# Substitutions in a nanobody against RsbW

A leucine on a helix of RsbW, a serine/threonine-protein kinase from Paenibacillus, lies at the heart of this site, ringed by hydrophobic side chains of a nanobody.

Target sequence: MSEASGEIHTELLIMHNSDDIVKAMDITRSLAELTGFSEHDCVLLQLVTEEACMNAFEHGCPMGNCEFRISWTVDADAMEITVCQSGEFELQPNREAPLKGGSRGRGLILIQSIMDETRLIPTGIYVSLVMRKGRGHAH

Starting nanobody: QLQLVESGGGLVQAGGSLRLSCTASGSISAKGWFRQGPGKEREFVASIFWSSGATYYVDSVKGRFTISRDNAKNTLYLQMNSLKSEDTAVYYCAALAAYSSTEKLHWGKGTRVTVSS

A model of the two together, with the target as the first chain:
């Protein structure tokens, strides 16, 4: 009798400040370890988590007093990390020069170079950055 | 502090079976097994998440190993069937504590499994 397959595990963290970004990075690491990601990919997923959360903190809370959420969904094939906030993400390509070394656009380039898929999904007044990476993919 | 105690390791012939146990001293949200073979890095084997019931396995053990839990005993089991020499390793239990501020895995001391040919 095979196990129940196709099960999905989801975690959620509500974030208010920079100390919560460290928590999010630790959760990403532990979930990736517990679901069979390689050591290399665990490090890369931590880096993506940090960059995505920093972007949300810097741009999604211009008044400095909102909250944002990060969630993880791990299925049979991949980890999906979603950062949800009111406001905007700097994920659309820099229309002028995505290859320039300015601080703007570096987060987008890093995330896209690491993750297999990256999407922005607007829902009412919120925007979700959805990032997905398959288990065992070396790039 | 969360403490993890493994048991059930030993010597077994190839093709045989063993059941490993891991008992936790506190509330957990996820638990899993890792192993480290001679001269190798520690690798993921299997895990289970308490709230969702989701299970994960490394490909090399799928169909041979089964992870399960006994909530009343706060115990994780790894049923290992059709054992092979490459399964020889020290098996470690690891867990995420519920309500932990660190969000890092806690590790047991390990139990040795030797599969003879």

Numbering is sequential along each chain and follows no antibody scheme. The leucine is target Leu34, initially covered by binder Phe34, Phe44, Ser47, Phe49, Leu96 and Leu105. All structures, and all verdicts on whether binding rises, falls or holds, are computed rather than measured. Each design is compared with its parent, the best design so far.

## Ser51Arg and Tyr56Thr

Q: What follows from enlarging binder Ser51 and shortening Tyr56?

A: Predicted affinity is far lower. In the parent, Ser51 grazes target His9, while Tyr56 rests on target Thr35 and Val74 and hydrogen-bonds to the latter's backbone. Threonine probably cannot reach as far, but the design has no reliable pose to confirm this.

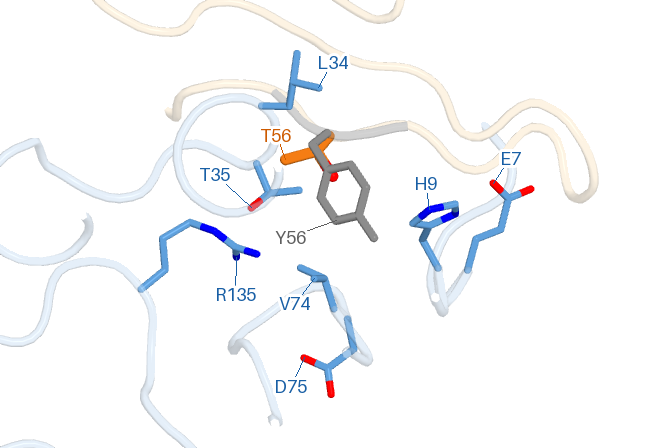
Tyr56Thr overlaid on the parent's pose, with the old side chain gray, the new one orange, and target residues including Thr35 and Val74 blue. In every panel, a dashed line is a polar contact in that particular model; the text goes by what most predictions agree on, which may be fewer bonds.

## Lys31Val and Glu103Asn

Q: How does the binder fare without these two charges?

A: It comes out far ahead in the prediction, and both substitutions are carried forward. Residue 31 only brushes target Leu34 either way. Residue 103 trades target Ile27 and a backbone hydrogen bond to Ser30 for packing against Asp26. Removing a carboxylate near that aspartate may relieve repulsion, though neither substitution is tested alone.

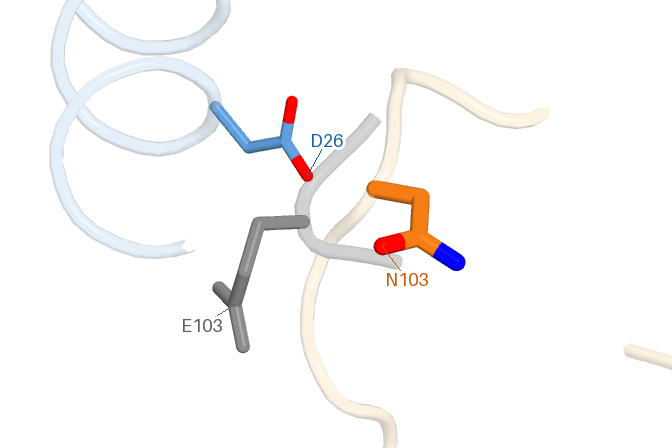
Glu103Asn beside target Asp26, with the parent overlaid on the new pose.

## Val31Tyr and Gly32Tyr

Q: What do neighboring tyrosines do here?

A: They are expected to reduce affinity greatly. Both old residues lightly touch target Leu34. Now the binder sits differently, with Tyr32 against target Val43 and Tyr31 lacking a steady partner, which suggests the original arrangement cannot house both rings.

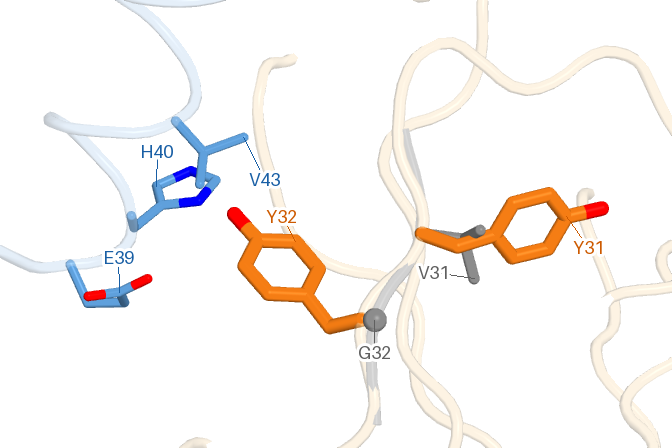
Val31Tyr and Gly32Tyr with target Glu39, His40 and Val43, the parent overlaid on the new pose.

## Phe49Gln and Asn103Arg

Q: How do glutamine at 49 and arginine at 103 compare with the parent?

A: The design falls far behind in the prediction. It replaces a ring lying against target His9, Leu31, Leu34 and Thr35, and an asparagine against target Asp26. No trustworthy pose emerges, so the cause stays open.

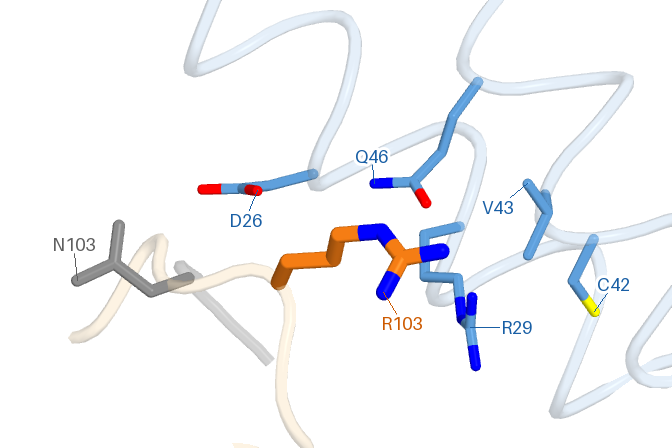
Asn103Arg overlaid on the parent's pose, near target Asp26 and Arg29.

## Thr102Ser and Asn103Gly

Q: What happens when these adjacent loop residues shrink?

A: The pair is expected to enhance affinity, and this design becomes the parent. Ser102 skims target Lys23 and Asp26, where threonine had no steady contact. Gly103 exchanges packing against target Asp26 for a backbone hydrogen bond to Ser30.

Binder Ser100 and Leu105 gain backbone bonds to target Lys23 and Ser30 respectively, and binder Ser29 bonds to target Glu11, although binder Phe49 and Leu96 lose some packing. Smaller side chains plausibly let the loop's backbone approach the helix.

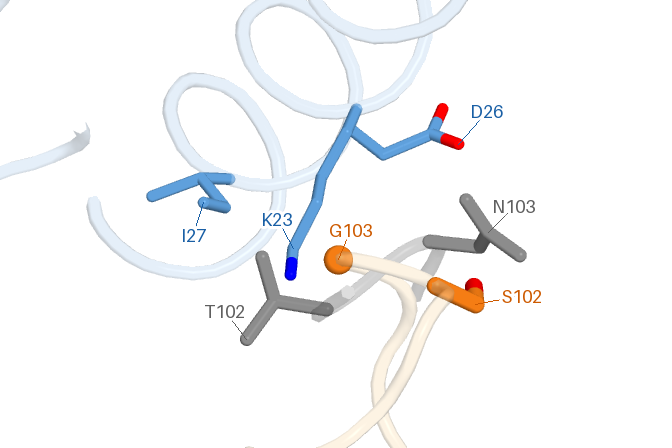
Thr102Ser and Asn103Gly with target Lys23, Asp26 and Ile27, the parent overlaid on the new pose.

## Ala94Phe and Ser101Tyr

Q: What is the effect of aromatic rings at 94 and 101?

A: Predicted affinity drops sharply. Residue 101 still barely reaches target Lys23. Phe94 presses on target Leu34, which alanine only grazed, but binder Phe34 loses that leucine. The new ring may displace an established contact.

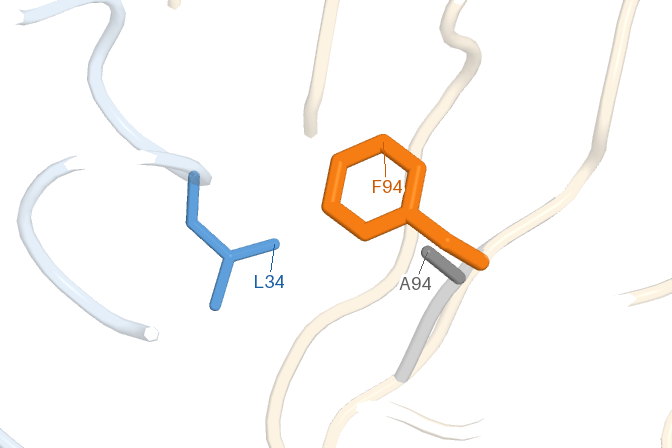
Ala94Phe beside target Leu34.

## Ser51Asp and Ala54Lys

Q: Do charges at 51 and 54 change anything?

A: The prediction is about level, so the parent stays. Asp51 loses serine's faint contact with target His9, and Lys54 brushes target Gly6 instead of Glu7 through His9. Both positions seem peripheral enough to accept a charge.

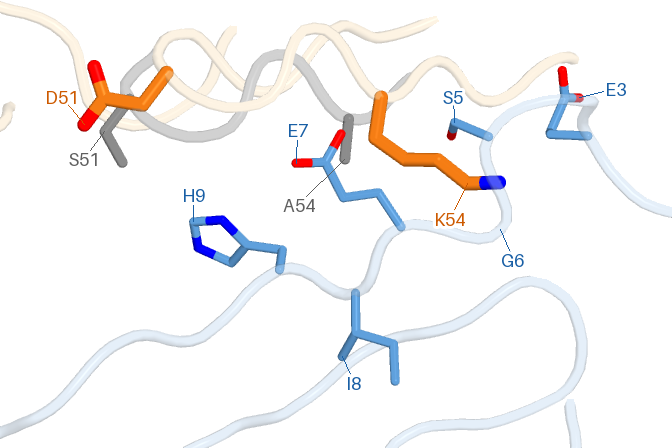
Ser51Asp and Ala54Lys near target Gly6, Glu7 and His9.

## Phe49His and Gly103His

Q: How does histidine perform at both positions?

A: This design comes out far behind in the prediction. His49 keeps target His9 and bonds to the Thr10 backbone, but leaves Leu31 and Thr35. His103 retains its bond to target Ser30 and adds packing along the helix, while binder Ser100 loses its bond to target Lys23. Either substitution could be responsible.

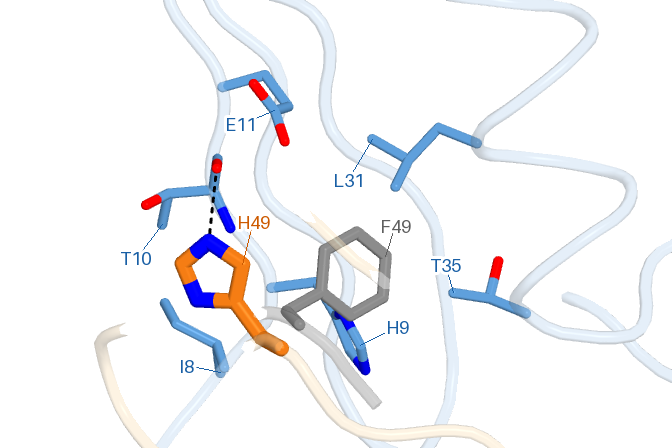
Phe49His among target His9, Thr10, Leu31 and Thr35.

## Phe49Tyr and Tyr56Glu

Q: What comes of a hydroxyl at 49 and an acid at 56?

A: Predicted affinity is lower. Tyr49 hydrogen-bonds to target Thr35 but leaves Leu31. Glu56 forms a salt bridge with target Arg135, giving up tyrosine's backbone partners and its packing against Thr35, Val74 and Asp75. An ion pair may not repay so broad a contact.

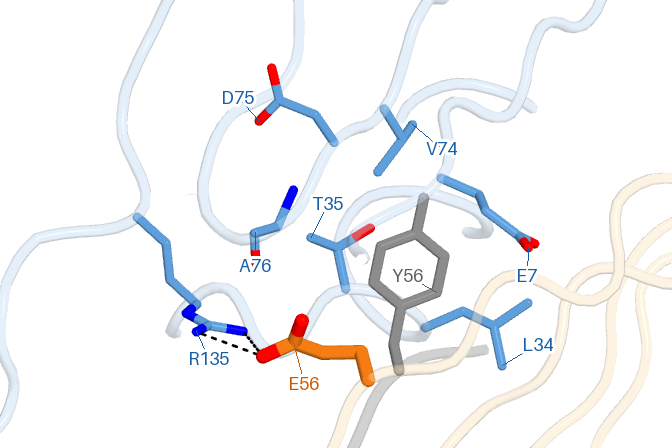
Tyr56Glu with target Thr35, Val74, Asp75 and Arg135.

## Gly53Trp and Gly103Glu

Q: What happens when these glycines acquire side chains?

A: The design is expected to reduce affinity. Trp53 hardly reaches target Glu7. Glu103 adds packing against target Lys23, Asp26 and Ile27, but binder Ser100 and Leu105 lose their backbone hydrogen bonds, consistent with bulk at 103 disturbing the loop's fit.

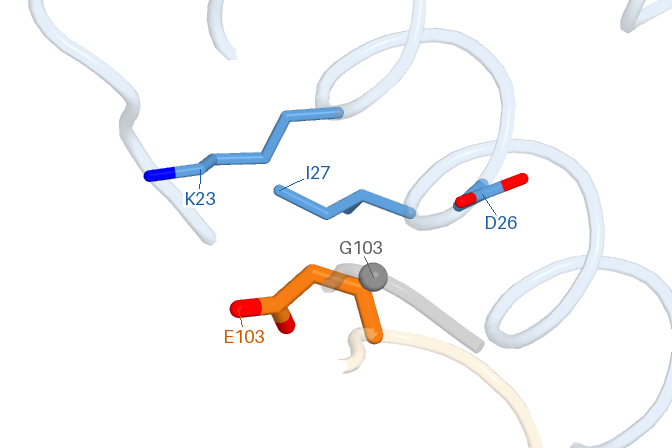
Gly103Glu with target Lys23, Asp26 and Ile27.

## Ser29Leu and Ala54Ile

Q: How do larger aliphatic residues at 29 and 54 fare?

A: Predicted affinity is essentially unchanged, and neither is kept. Leu29 forfeits the hydrogen bond to target Glu11, while Ile54 turns glancing contact into packing against target Gly6, Glu7 and Ile8. Gains and losses may cancel.

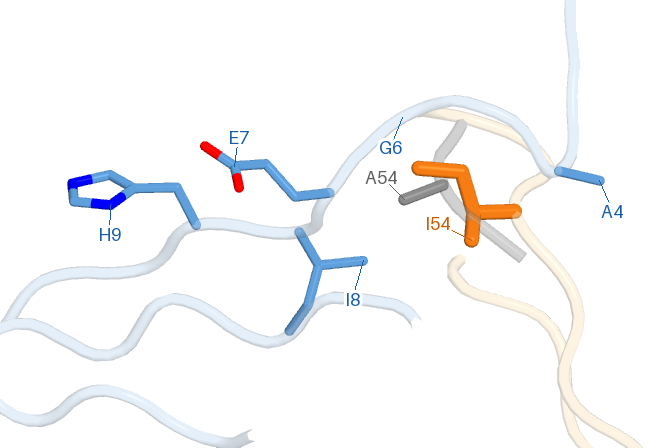
Ala54Ile beside target Gly6, Glu7 and Ile8.

## Ser52Tyr and Lys104Tyr

Q: What do tyrosines at 52 and 104 bring?

A: They come out behind in the prediction. Tyr52 loses serine's hydrogen bond to target His9, and Tyr104 stays against target Asp26 without lysine's salt bridge. The His9 bond also disappears in designs that hold level, so the lost charge is the likelier cause.

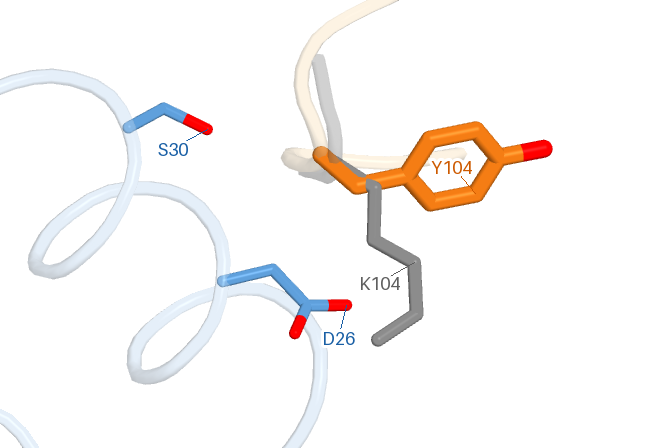
Lys104Tyr with target Asp26 and Ser30.

## Phe49Tyr and Ala94Ile

Q: Where does tyrosine at 49 rank when paired with isoleucine at 94?

A: Predicted affinity is much lower. Tyr49 bonds to target Glu11 and abandons Leu31 and Thr35. Like phenylalanine earlier, Ile94 meets target Leu34 while binder Phe34 loses it, again suggesting crowding.

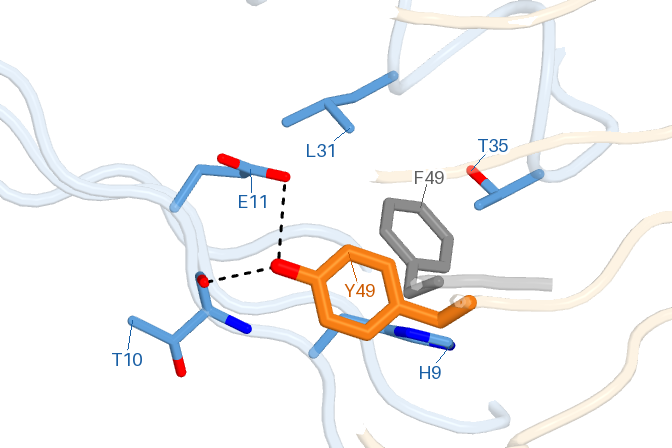
Phe49Tyr among target His9, Glu11, Leu31 and Thr35.

## Phe49Gln and Thr55Tyr

Q: What results from removing the ring at 49 and adding one at 55?

A: The prediction is roughly a tie, and the parent remains. Gln49 swaps phenylalanine's contacts for target Ile8 and a bond to the His9 backbone. Tyr55 lies against target Ala4 and Ser5, where threonine made only faint contacts nearby, and binder Tyr56 gains partners. These additions may offset the missing ring.

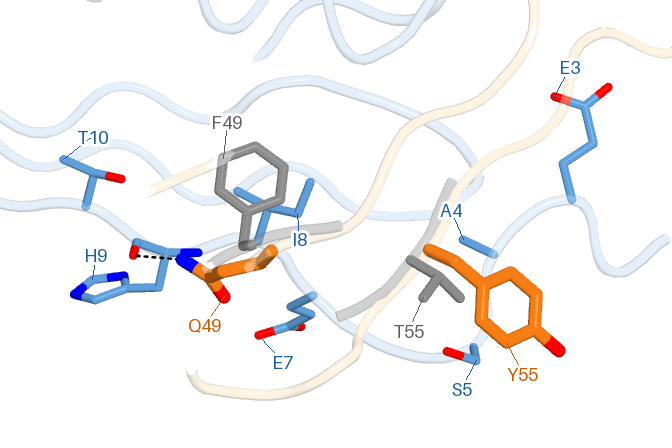
Phe49Gln and Thr55Tyr with target Ala4, Ser5, Ile8 and His9.

## Ser29Ala and Ser52Thr

Q: How much do conservative substitutions of these serines matter?

A: Predicted affinity holds about steady, and the parent is retained. The hydrogen bonds to target Glu11 and His9 both fade to light contact, so neither appears essential.

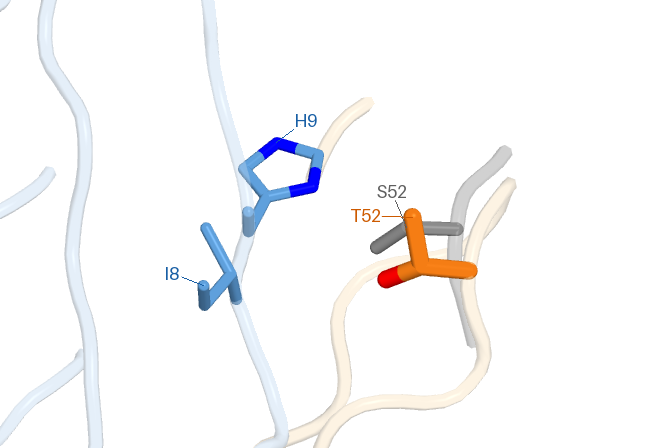
Ser52Thr beside target Ile8 and His9.

## Gly53Trp and Leu105Tyr

Q: How does the binder respond to aromatics at 53 and 105?

A: The pair is expected to reduce affinity substantially. Like glycine, Trp53 finds no steady partner. Tyr105 still covers target Ser30 and Leu34 and now hydrogen-bonds to Glu33, but loses leucine's packing there and its backbone bond to Ser30. That points toward position 105, although Trp53 is never tested alone.

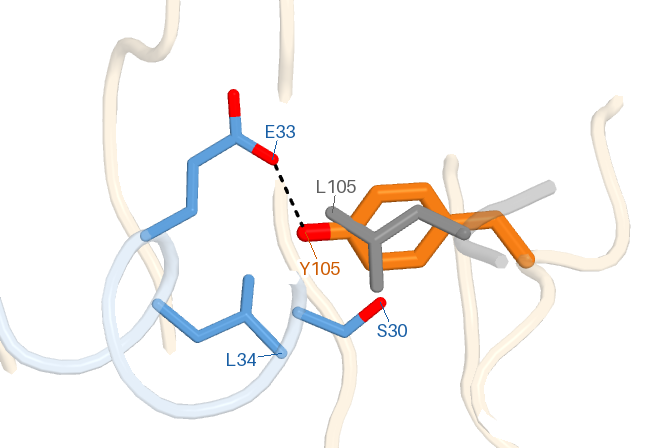
Leu105Tyr with target Ser30, Glu33 and Leu34.

## The resulting design

The best design carries Lys31Val, Thr102Ser and Glu103Gly. It comes out far ahead of the start in the prediction, with a confidently modelled interface.

Final sequence: QLQLVESGGGLVQAGGSLRLSCTASGSISAVGWFRQGPGKEREFVASIFWSSGATYYVDSVKGRFTISRDNAKNTLYLQMNSLKSEDTAVYYCAALAAYSSSGKLHWGKGTRVTVSS

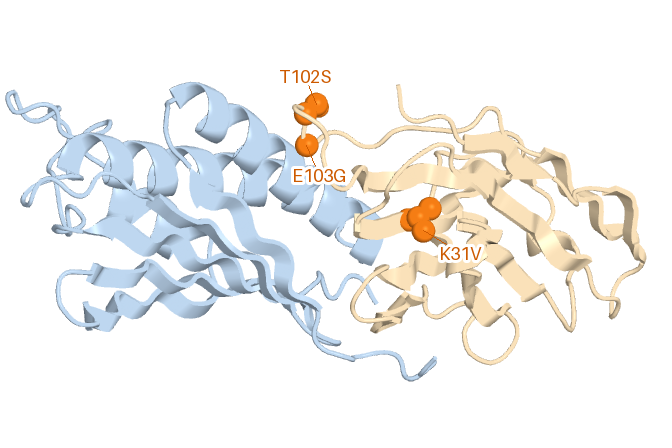
The whole complex, with the target pale blue, the binder pale orange and substituted positions 31, 102 and 103 as orange spheres.

## What this target wants

The predictions favor hydrophobic cover around target Leu34 from binder Phe34, Phe44 and Leu105, with binder Ser47 bonding to that leucine's backbone. Alongside, binder Phe49 and Tyr56 spread rings over target Leu31, Thr35 and Val74, though glutamine at 49 holds level when paired with Tyr55.

Along the target helix, they favor glycine at binder 103, in a loop whose backbone bonds to target Lys23 and Ser30, and a positive side chain at binder 104 facing target Asp26. Binder Val31 and Ser102 accompany the gains, while positions 29 and 54 appear tolerant.

They disfavor designs with bulk at binder 94 or 103, paired tyrosines at 31 and 32, tyrosine at 104 or 105, or no ring at 56. Because the substitutions come in pairs, each single-position preference remains an inference.